# Side-chain swaps in a nanobody against a bacterial cytoplasmic protein

The nanobody covers a surface of its target, a bacterial cytoplasmic protein, where strands bearing aromatic and aliphatic side chains lie beside a charged loop and an acidic helical segment. All structures and binding effects described here come from computation, not measurement.

Target sequence: MGIKELLPIGSVVLLEGGEKKLMIFGIKQTADDVEYDYIGVIYPEGNLGNDQGQFFFQHEDIKEVIFKGYEDDERENFIGRLADFYAKQG

Starting nanobody: QVQLVESVGGLVQPGDSLRLSCAASGPGVDEYVLAWFRQVPGKEREFVSHINSDGITKYADSVEGRFTISRDSAKRTVYLQMNTLAPEDTAAYYCAATPPVGARRLRAANILSWGQGTLVTVSS

Folding the sequences together gives this model.
């Protein structure tokens, strides 16, 4: 699994079998002892409050990337540190 | 916001059938995916089946061919017809609801609303 190949936050995606799009706002998030590649909010509504409208998914669940989020040197540095962290775990 | 109330489950023998129902209410529920999950003590909740607002269904491999999910939009009710029940089907069954965001299989982490659960026991 390539950490550097994860989509940047702000990306808008459509999942396999989905009718509503999601915007990614986090990566490598754990729920119910399972680590997910992404957490997203329902698009265009966003966070519905009280953690409603937030959805966990894996990269393999993505059917289409509608919009790729913003990337800059700060993001590249962050993703590099994250990749190093995961390489040491394993 | 969305509320789900399951019917009473039951104690049955292997080979028997049982039908569960779940009444759904709340804003936007007519467009939600409705689903059934089940849980054996000590294990995680396991996907059983779901049905979207257009009536398109999906089933876990372990129940396909034996279980049928259906929904009545006028009554805002989802049903699970369970045929040819086996001891392996013994579990607490939960009605579930979530917006139609997709993925190959519904994951429990993505469920917004759960019913209280109802016990189905298939005695050996």
């Amino acid at each position: 699994m390539g950490i550097k190949e994860l989509l940047p936050i702000g990306s808008v995606v459509l999942l396999e079998g989905g009718e509503k799009k999601l915007m990614i706002f986090g990566i490598k998030q754990t729920a119910d002892d399972v680590e997910y590649d992404y957490i997203g909010v329902i698009y265009p509504e966003g966070n519905l409050g009280n953690d409603q409208g937030q959805f966990f998914f894996q990269h393999e669940d993505i059917k289409e990337v509608i919009f790729k989020g913003y990337e800059d040197d700060e993001r590249e540095n962050f993703i590099g540190r994250l990749a190093d962290f995961y390489a040491k775990q394993g | 916001q969305v509320q789900l109330v399951e019917s009473v489950g039951g104690l049955v023998q292997p080979g028997d059938s049982l039908r569960l129902s779940c009444a759904a209410s709340g804003p936007g529920v007519d467009e939600y995916v409705l689903a059934w999950f089940r849980q054996v003590p000590g294990k995680e909740r396991e996907f059983v089946s779901h049905i979207n607002s257009d009536g398109i269904t999906k089933y876990a491999d372990s129940v396909e061919g034996r279980f049928t999910i259906s929904r009545d939009s006028a009554k805002r009710t989802v049903y699970l017809q369970m045929n040819t029940l086996a001891p392996e089907d013994t579990a607490a069954y939960y009605c579930a609801a979530t917006p139609p965001v997709g993925a190959r299989r519904l994951r429990a982490a993505n469920i917004l609303s759960w019913g209280q659960g109802t016990l189905v026991t298939v005695s050996s």

Residues are numbered sequentially along each chain, not by an antibody scheme. At the start, the binder's CDR3 loop rests on the target's Leu22, Tyr36, Ile42 and Phe55 and hydrogen-bonds to the backbone of Glu16, Glu19, Lys20 and Phe56. Each mutant is made from the running best and compared with it.

## V101I

With V101I, the modelled interface improves, and the mutant becomes the running best. In CDR3, the binder's Val101 packs against the target's Leu22, Ile42 and Phe55, whereas isoleucine keeps only Leu22 and Phe55. Its extra carbon may fit this nonpolar patch more snugly, although the contacts alone do not explain the gain.

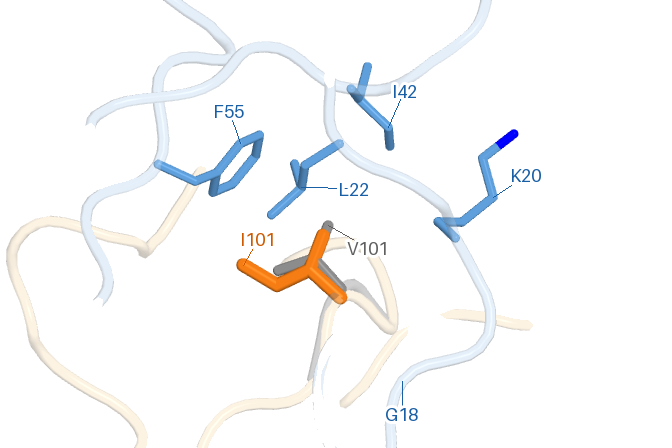
V101I near the target's Leu22, Ile42 and Phe55, with the old side chain gray, the new one orange and target residues blue. The close-ups each come from a single predicted structure, whose polar contacts are dashed; a bond that most other predictions lack is treated as absent in the text.

## I101S, N110L and L112S

Together, I101S, N110L and L112S are predicted to impair binding severely. No reliable pose emerges. The serines replace binder side chains that pack on the target's Leu22 and Phe55 (Ile101) and Leu48 (Leu112), while leucine cannot reproduce the side-chain hydrogen bond from the binder's Asn110 to the target's Phe56 backbone. Any of these changes could be responsible.

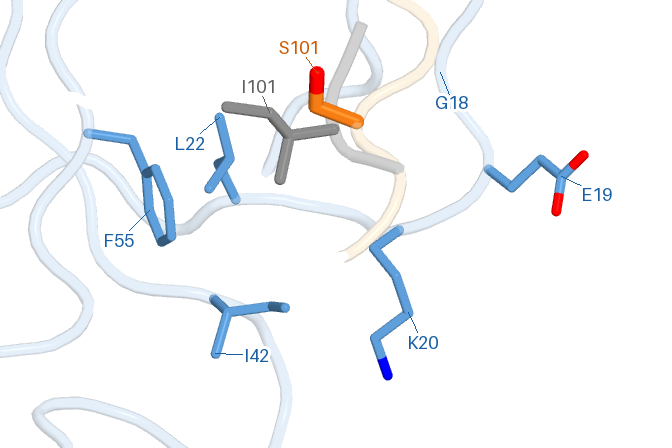
I101S, laid onto the earlier pose, near the target's Leu22, Ile42 and Phe55.

## D54E, R107Y and N110S

The mutant carrying D54E, R107Y and N110S has a far poorer modelled interface and cannot be placed with confidence. In CDR2, glutamate preserves the negative charge that Asp54 holds near the target's Glu19. In CDR3, tyrosine replaces an arginine that packs on and hydrogen-bonds to the target's Tyr36, and serine may be too short to reach the Phe56 backbone. Their separate effects are unknown.

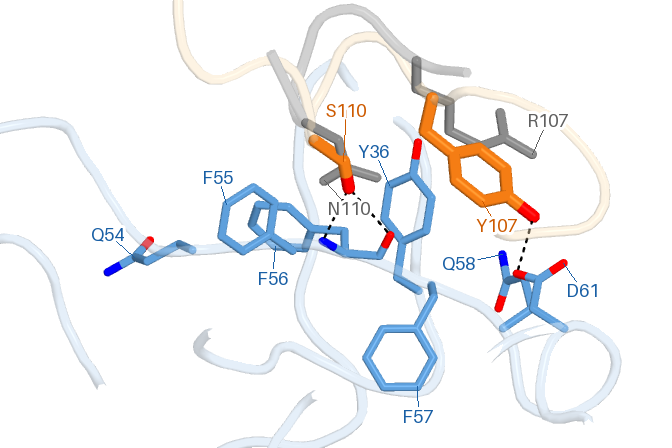
R107Y and N110S beside the target's Tyr36, Phe55, Phe56 and Asp61.

## P99K, A103H and R104N

Combining P99K, A103H and R104N makes the modelled interface deteriorate sharply, again leaving no dependable pose. Lysine brings a charge to where the binder's Pro99 meets the target's nonpolar Ile42 and Phe55. Histidine adds bulk where Ala103 lies against the target's Glu16 and Asp61, and asparagine cannot form Arg104's salt bridge to the target's Glu60. All are plausible causes, but none is isolated.

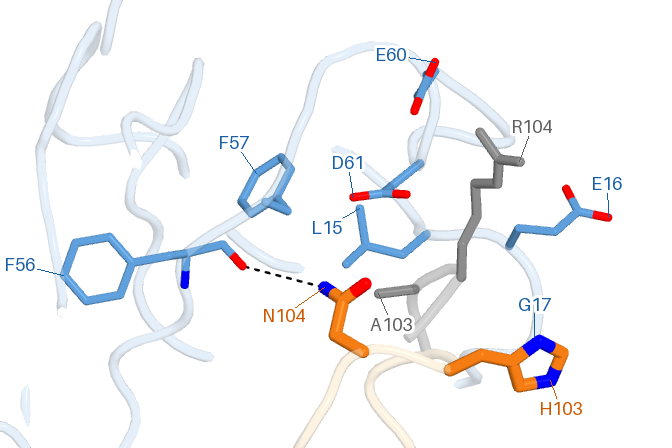
A103H and R104N near the target's Glu16, Glu60 and Asp61.

## P99H

P99H is predicted to improve binding and joins Ile101 in the running best. Like proline, histidine packs on the target's Ile42 and Phe55, and further along CDR3 the binder's Arg104 gains a hydrogen bond to the Glu60 backbone. Releasing proline's backbone constraint may let the loop settle while the packing is preserved.

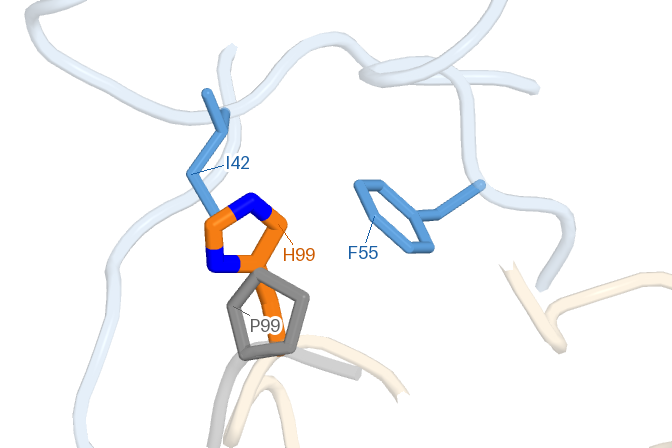
P99H beside the target's Ile42 and Phe55.

## D54H

Introducing D54H greatly impairs predicted binding. The binder's Asp54 sits close to the like-charged Glu19 of the target, so removing its charge might be expected to help, yet the mutant has no trustworthy pose. The contacts do not explain this, and the running best keeps aspartate.

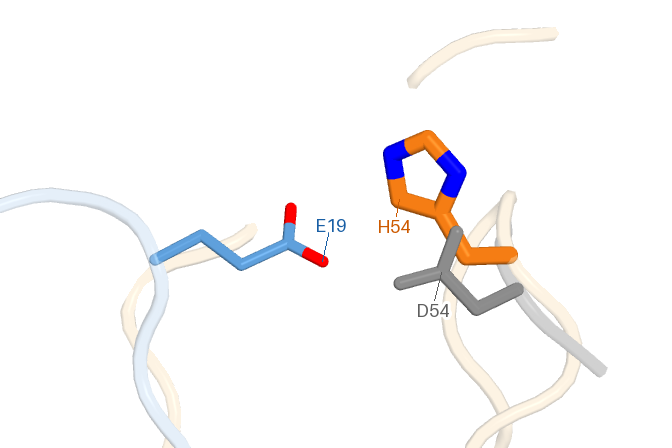
D54H near the target's Glu19.

## L112Y

The swap L112Y causes a large deterioration of the modelled interface. In the running best, the binder's Leu112 packs on the target's Gln52 and Phe55. Tyrosine still touches Gln52 and adds a hydrogen bond to it, but loses Phe55. A polar bond to a loop residue seems a poor exchange for nonpolar contact with that ring.

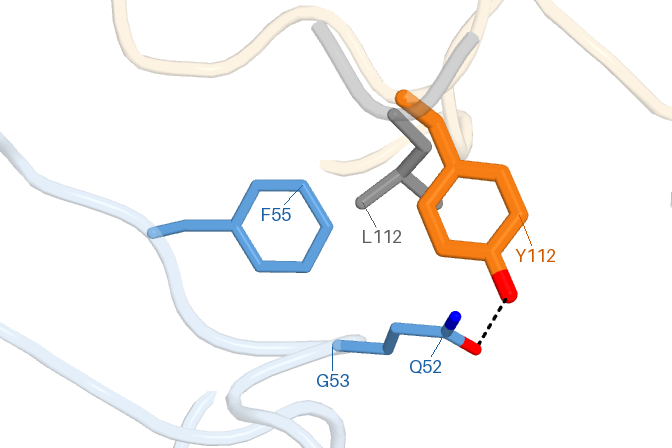
L112Y near the target's Gln52 and Phe55.

## N110E

For N110E, predicted binding is far weaker. Glutamate still packs on the target's Phe55 but loses asparagine's hydrogen bond to the Phe56 backbone, probably because a carboxylate cannot donate one as an amide can. The pose also shifts: the binder's His99 and Ile101 move onto the target's Lys20, while His99 leaves Phe55, Pro100 stops packing on Glu19, and Ala103 leaves Asp61.

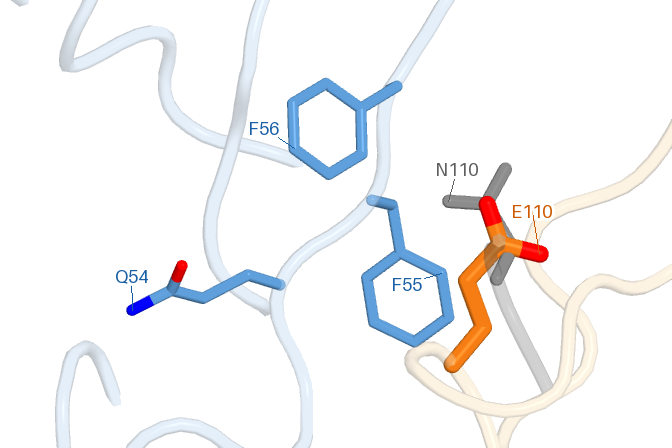
N110E beside the target's Phe55 and Phe56.

## T98M, I101P and R107N

With T98M, I101P and R107N, the modelled interface deteriorates badly. The binder's Thr98 only grazes the target's Phe55, but Ile101 packs on Leu22 and Phe55, and Arg107 lies on Tyr36 while forming a salt bridge with Asp61. Proline may distort the loop and asparagine lacks the charge for that bridge, though without a credible pose the cause stays open.

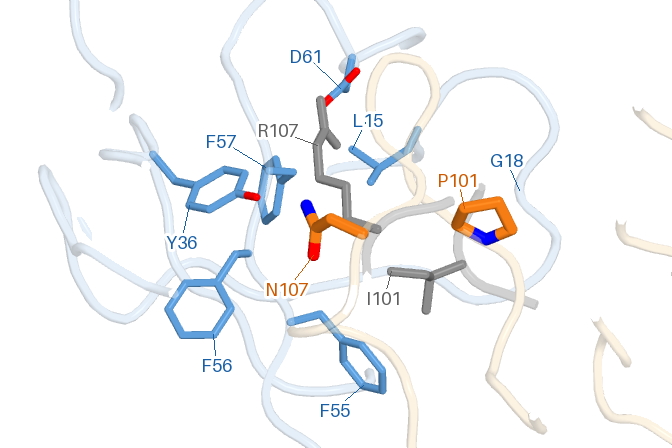
I101P and R107N, laid onto the earlier pose, near the target's Tyr36, Phe55 and Asp61.

## A108D

A108D is predicted to impair binding strongly. Neither alanine nor aspartate makes lasting contact with the target, yet the binder's Arg104 loses its hydrogen bonds with Glu60 and Asp61. The effect appears indirect: a new negative charge may disturb this arginine-rich stretch of CDR3 or be repelled by the acidic target.

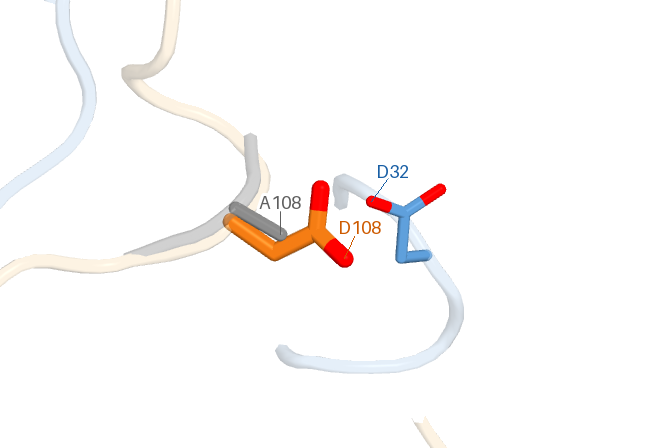
A108D with the target's Asp32.

## A103G

The modelled interface improves with A103G, which is carried forward alongside His99 and Ile101. Glycine keeps the backbone-to-backbone hydrogen bond with the target's Glu16 and gives up alanine's packing on Asp61. That packing is evidently dispensable, and glycine's flexibility may let the loop bend with less strain.

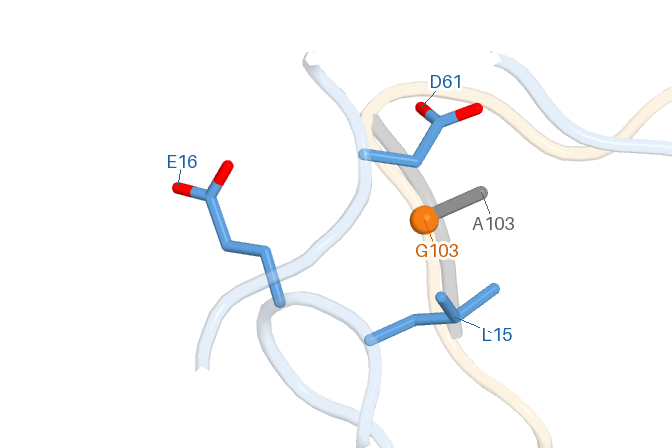
A103G near the target's Leu15, Glu16 and Asp61.

## D54V

Under D54V, predicted binding falls steeply. Valine removes the like-charge pairing with the target's Glu19 but makes no stable contact itself. The binder's Asn52 and Ser53 gain hydrogen bonds to the Gly17 backbone and Glu19, respectively, while its Glu44 comes near the like-charged Asp32. Meanwhile, the binder's Arg107 loses Tyr36 and Asp61, and Arg104 loses its bond to Asp61, suggesting that the gains around CDR2 come at the expense of CDR3.

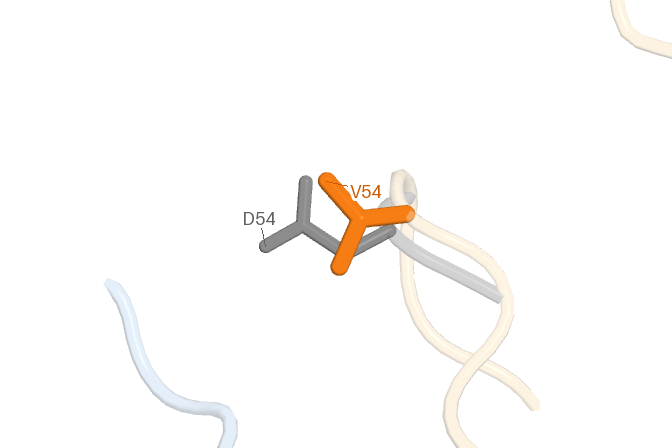
D54V, with the old binder laid onto the new pose and no target residue close enough to be drawn.

## N110G

N110G leaves the modelled interface much worse, with no convincing pose. Glycine removes the side chain that packs on the target's Phe55 and Phe56 and hydrogen-bonds to the Phe56 backbone. Taken with N110E, this suggests that the site needs asparagine's amide as well as its bulk.

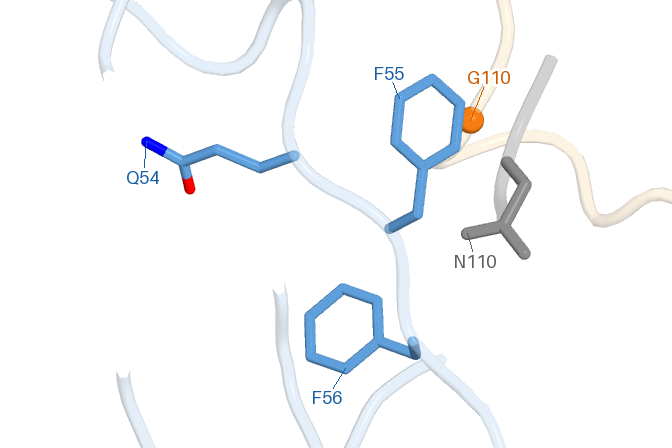
N110G beside the target's Phe55 and Phe56.

## P100R

The P100R mutant is predicted to impair binding. Arginine retains the backbone hydrogen bonds to the target's Glu19 and Lys20 and adds a salt bridge with Glu19, but loses proline's packing on Lys20. An exposed salt bridge may not repay that loss, and proline's rigid ring may also hold the CDR3 backbone ready for pairing.

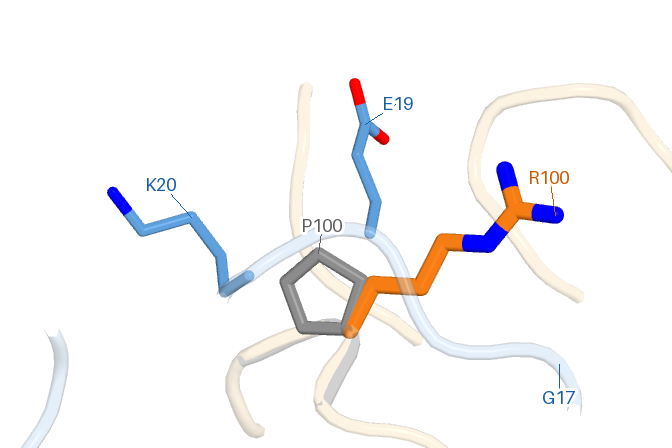
P100R near the target's Glu19 and Lys20.

## D54H, H99V and L112V

Made together, D54H, H99V and L112V improve the modelled interface, and all enter the running best. The binder's His54 hydrogen-bonds to the target's Glu19, replacing a like-charge pairing. Val99 keeps Ile42 and Phe55 and adds packing on Lys20, while Val112 gives up Gln52 but holds Phe55. No single swap can be credited. D54H alone was strongly unfavorable in a binder that still had Ala103, so its effect probably depends on the accompanying CDR3 sequence.

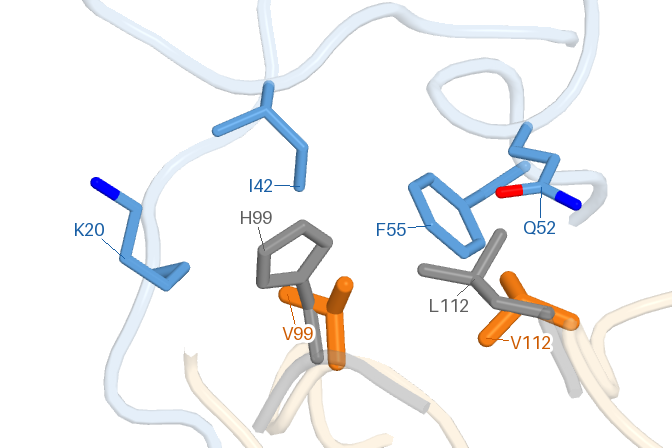
H99V and L112V near the target's Lys20, Ile42, Gln52 and Phe55.

## G102S, R107I and A109Y

The set G102S, R107I and A109Y is predicted to impair binding heavily. Where the old residues only brush the target, Ser102 now packs on Leu15 and bonds to the Glu16 backbone, and Tyr109 packs on Ala31, Asp32 and Phe56 and bonds to Asp32. Ile107 keeps Tyr36 but loses the salt bridge to Asp61.

The binder's Arg104 takes up a salt bridge with Asp61, but loses its backbone bond to that residue and its packing on Glu60. The binder's Val99 also leaves Lys20, and its Glu44 approaches the target's Asp32. The new contacts apparently do not offset the disruption, whichever swap causes it.

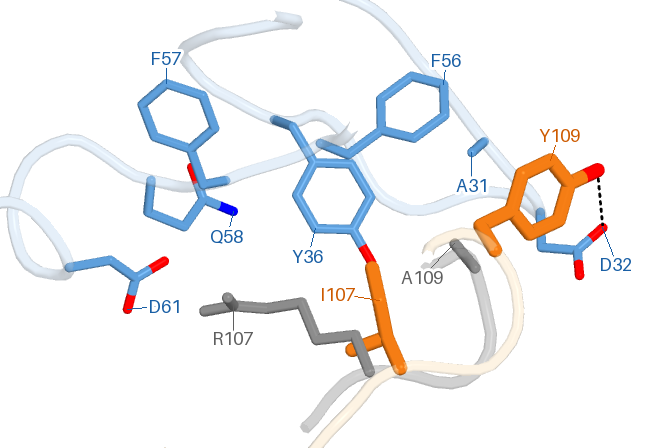
R107I and A109Y near the target's Ala31, Asp32, Tyr36, Phe56 and Asp61.

## What the predictions favor on this target

The best design overall carries D54H, P99V, V101I, A103G and L112V relative to the start. Its interface is modelled with confidence, and its predicted binding is far better.

Final nanobody: QVQLVESVGGLVQPGDSLRLSCAASGPGVDEYVLAWFRQVPGKEREFVSHINSHGITKYADSVEGRFTISRDSAKRTVYLQMNTLAPEDTAAYYCAATVPIGGRRLRAANIVSWGQGTLVTVSS

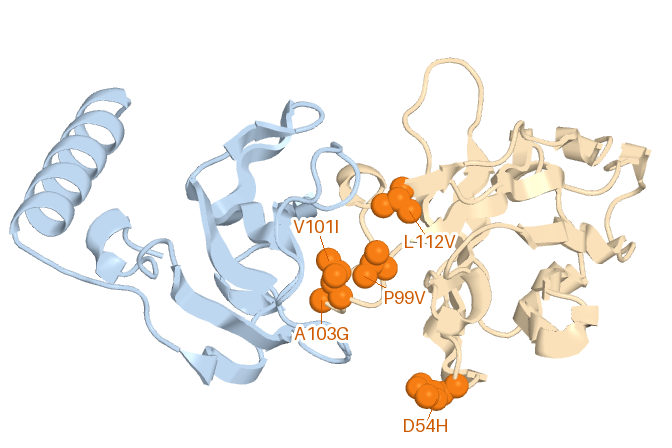
The final complex, with the target pale blue, the binder pale orange and side chains that differ from the start as orange spheres.

The predictions favor nonpolar packing around the target's Phe55, supplied by the binder's Val99, Ile101 and Val112, with Val99 and Ile101 also reaching Ile42 and Leu22, respectively. Position 110 prefers asparagine, whose amide bonds to the Phe56 backbone. Proline at 100 and glycine at 103 suit backbone pairing with the target's loop from Glu16 to Lys20.

The acidic rim appears to want long, positive side chains, although neither arginine was swapped alone. The binder's Arg104 forms a salt bridge with Glu16 and contacts Glu60 and Asp61, while Arg107 spans Tyr36 and Asp61. At the edges, the binder's Gln1 bonds to Gln52 and its His54 to Glu19, but histidine at 54 is favored only together with the final CDR3.

The predictions argue against acidic residues at binder positions 108 and 110, glycine at 110, tyrosine at 112, arginine at 100 and valine at 54. Above all, they disfavor gaining a hydrogen bond or salt bridge at the cost of CDR3's existing packing and its hold on the acidic rim.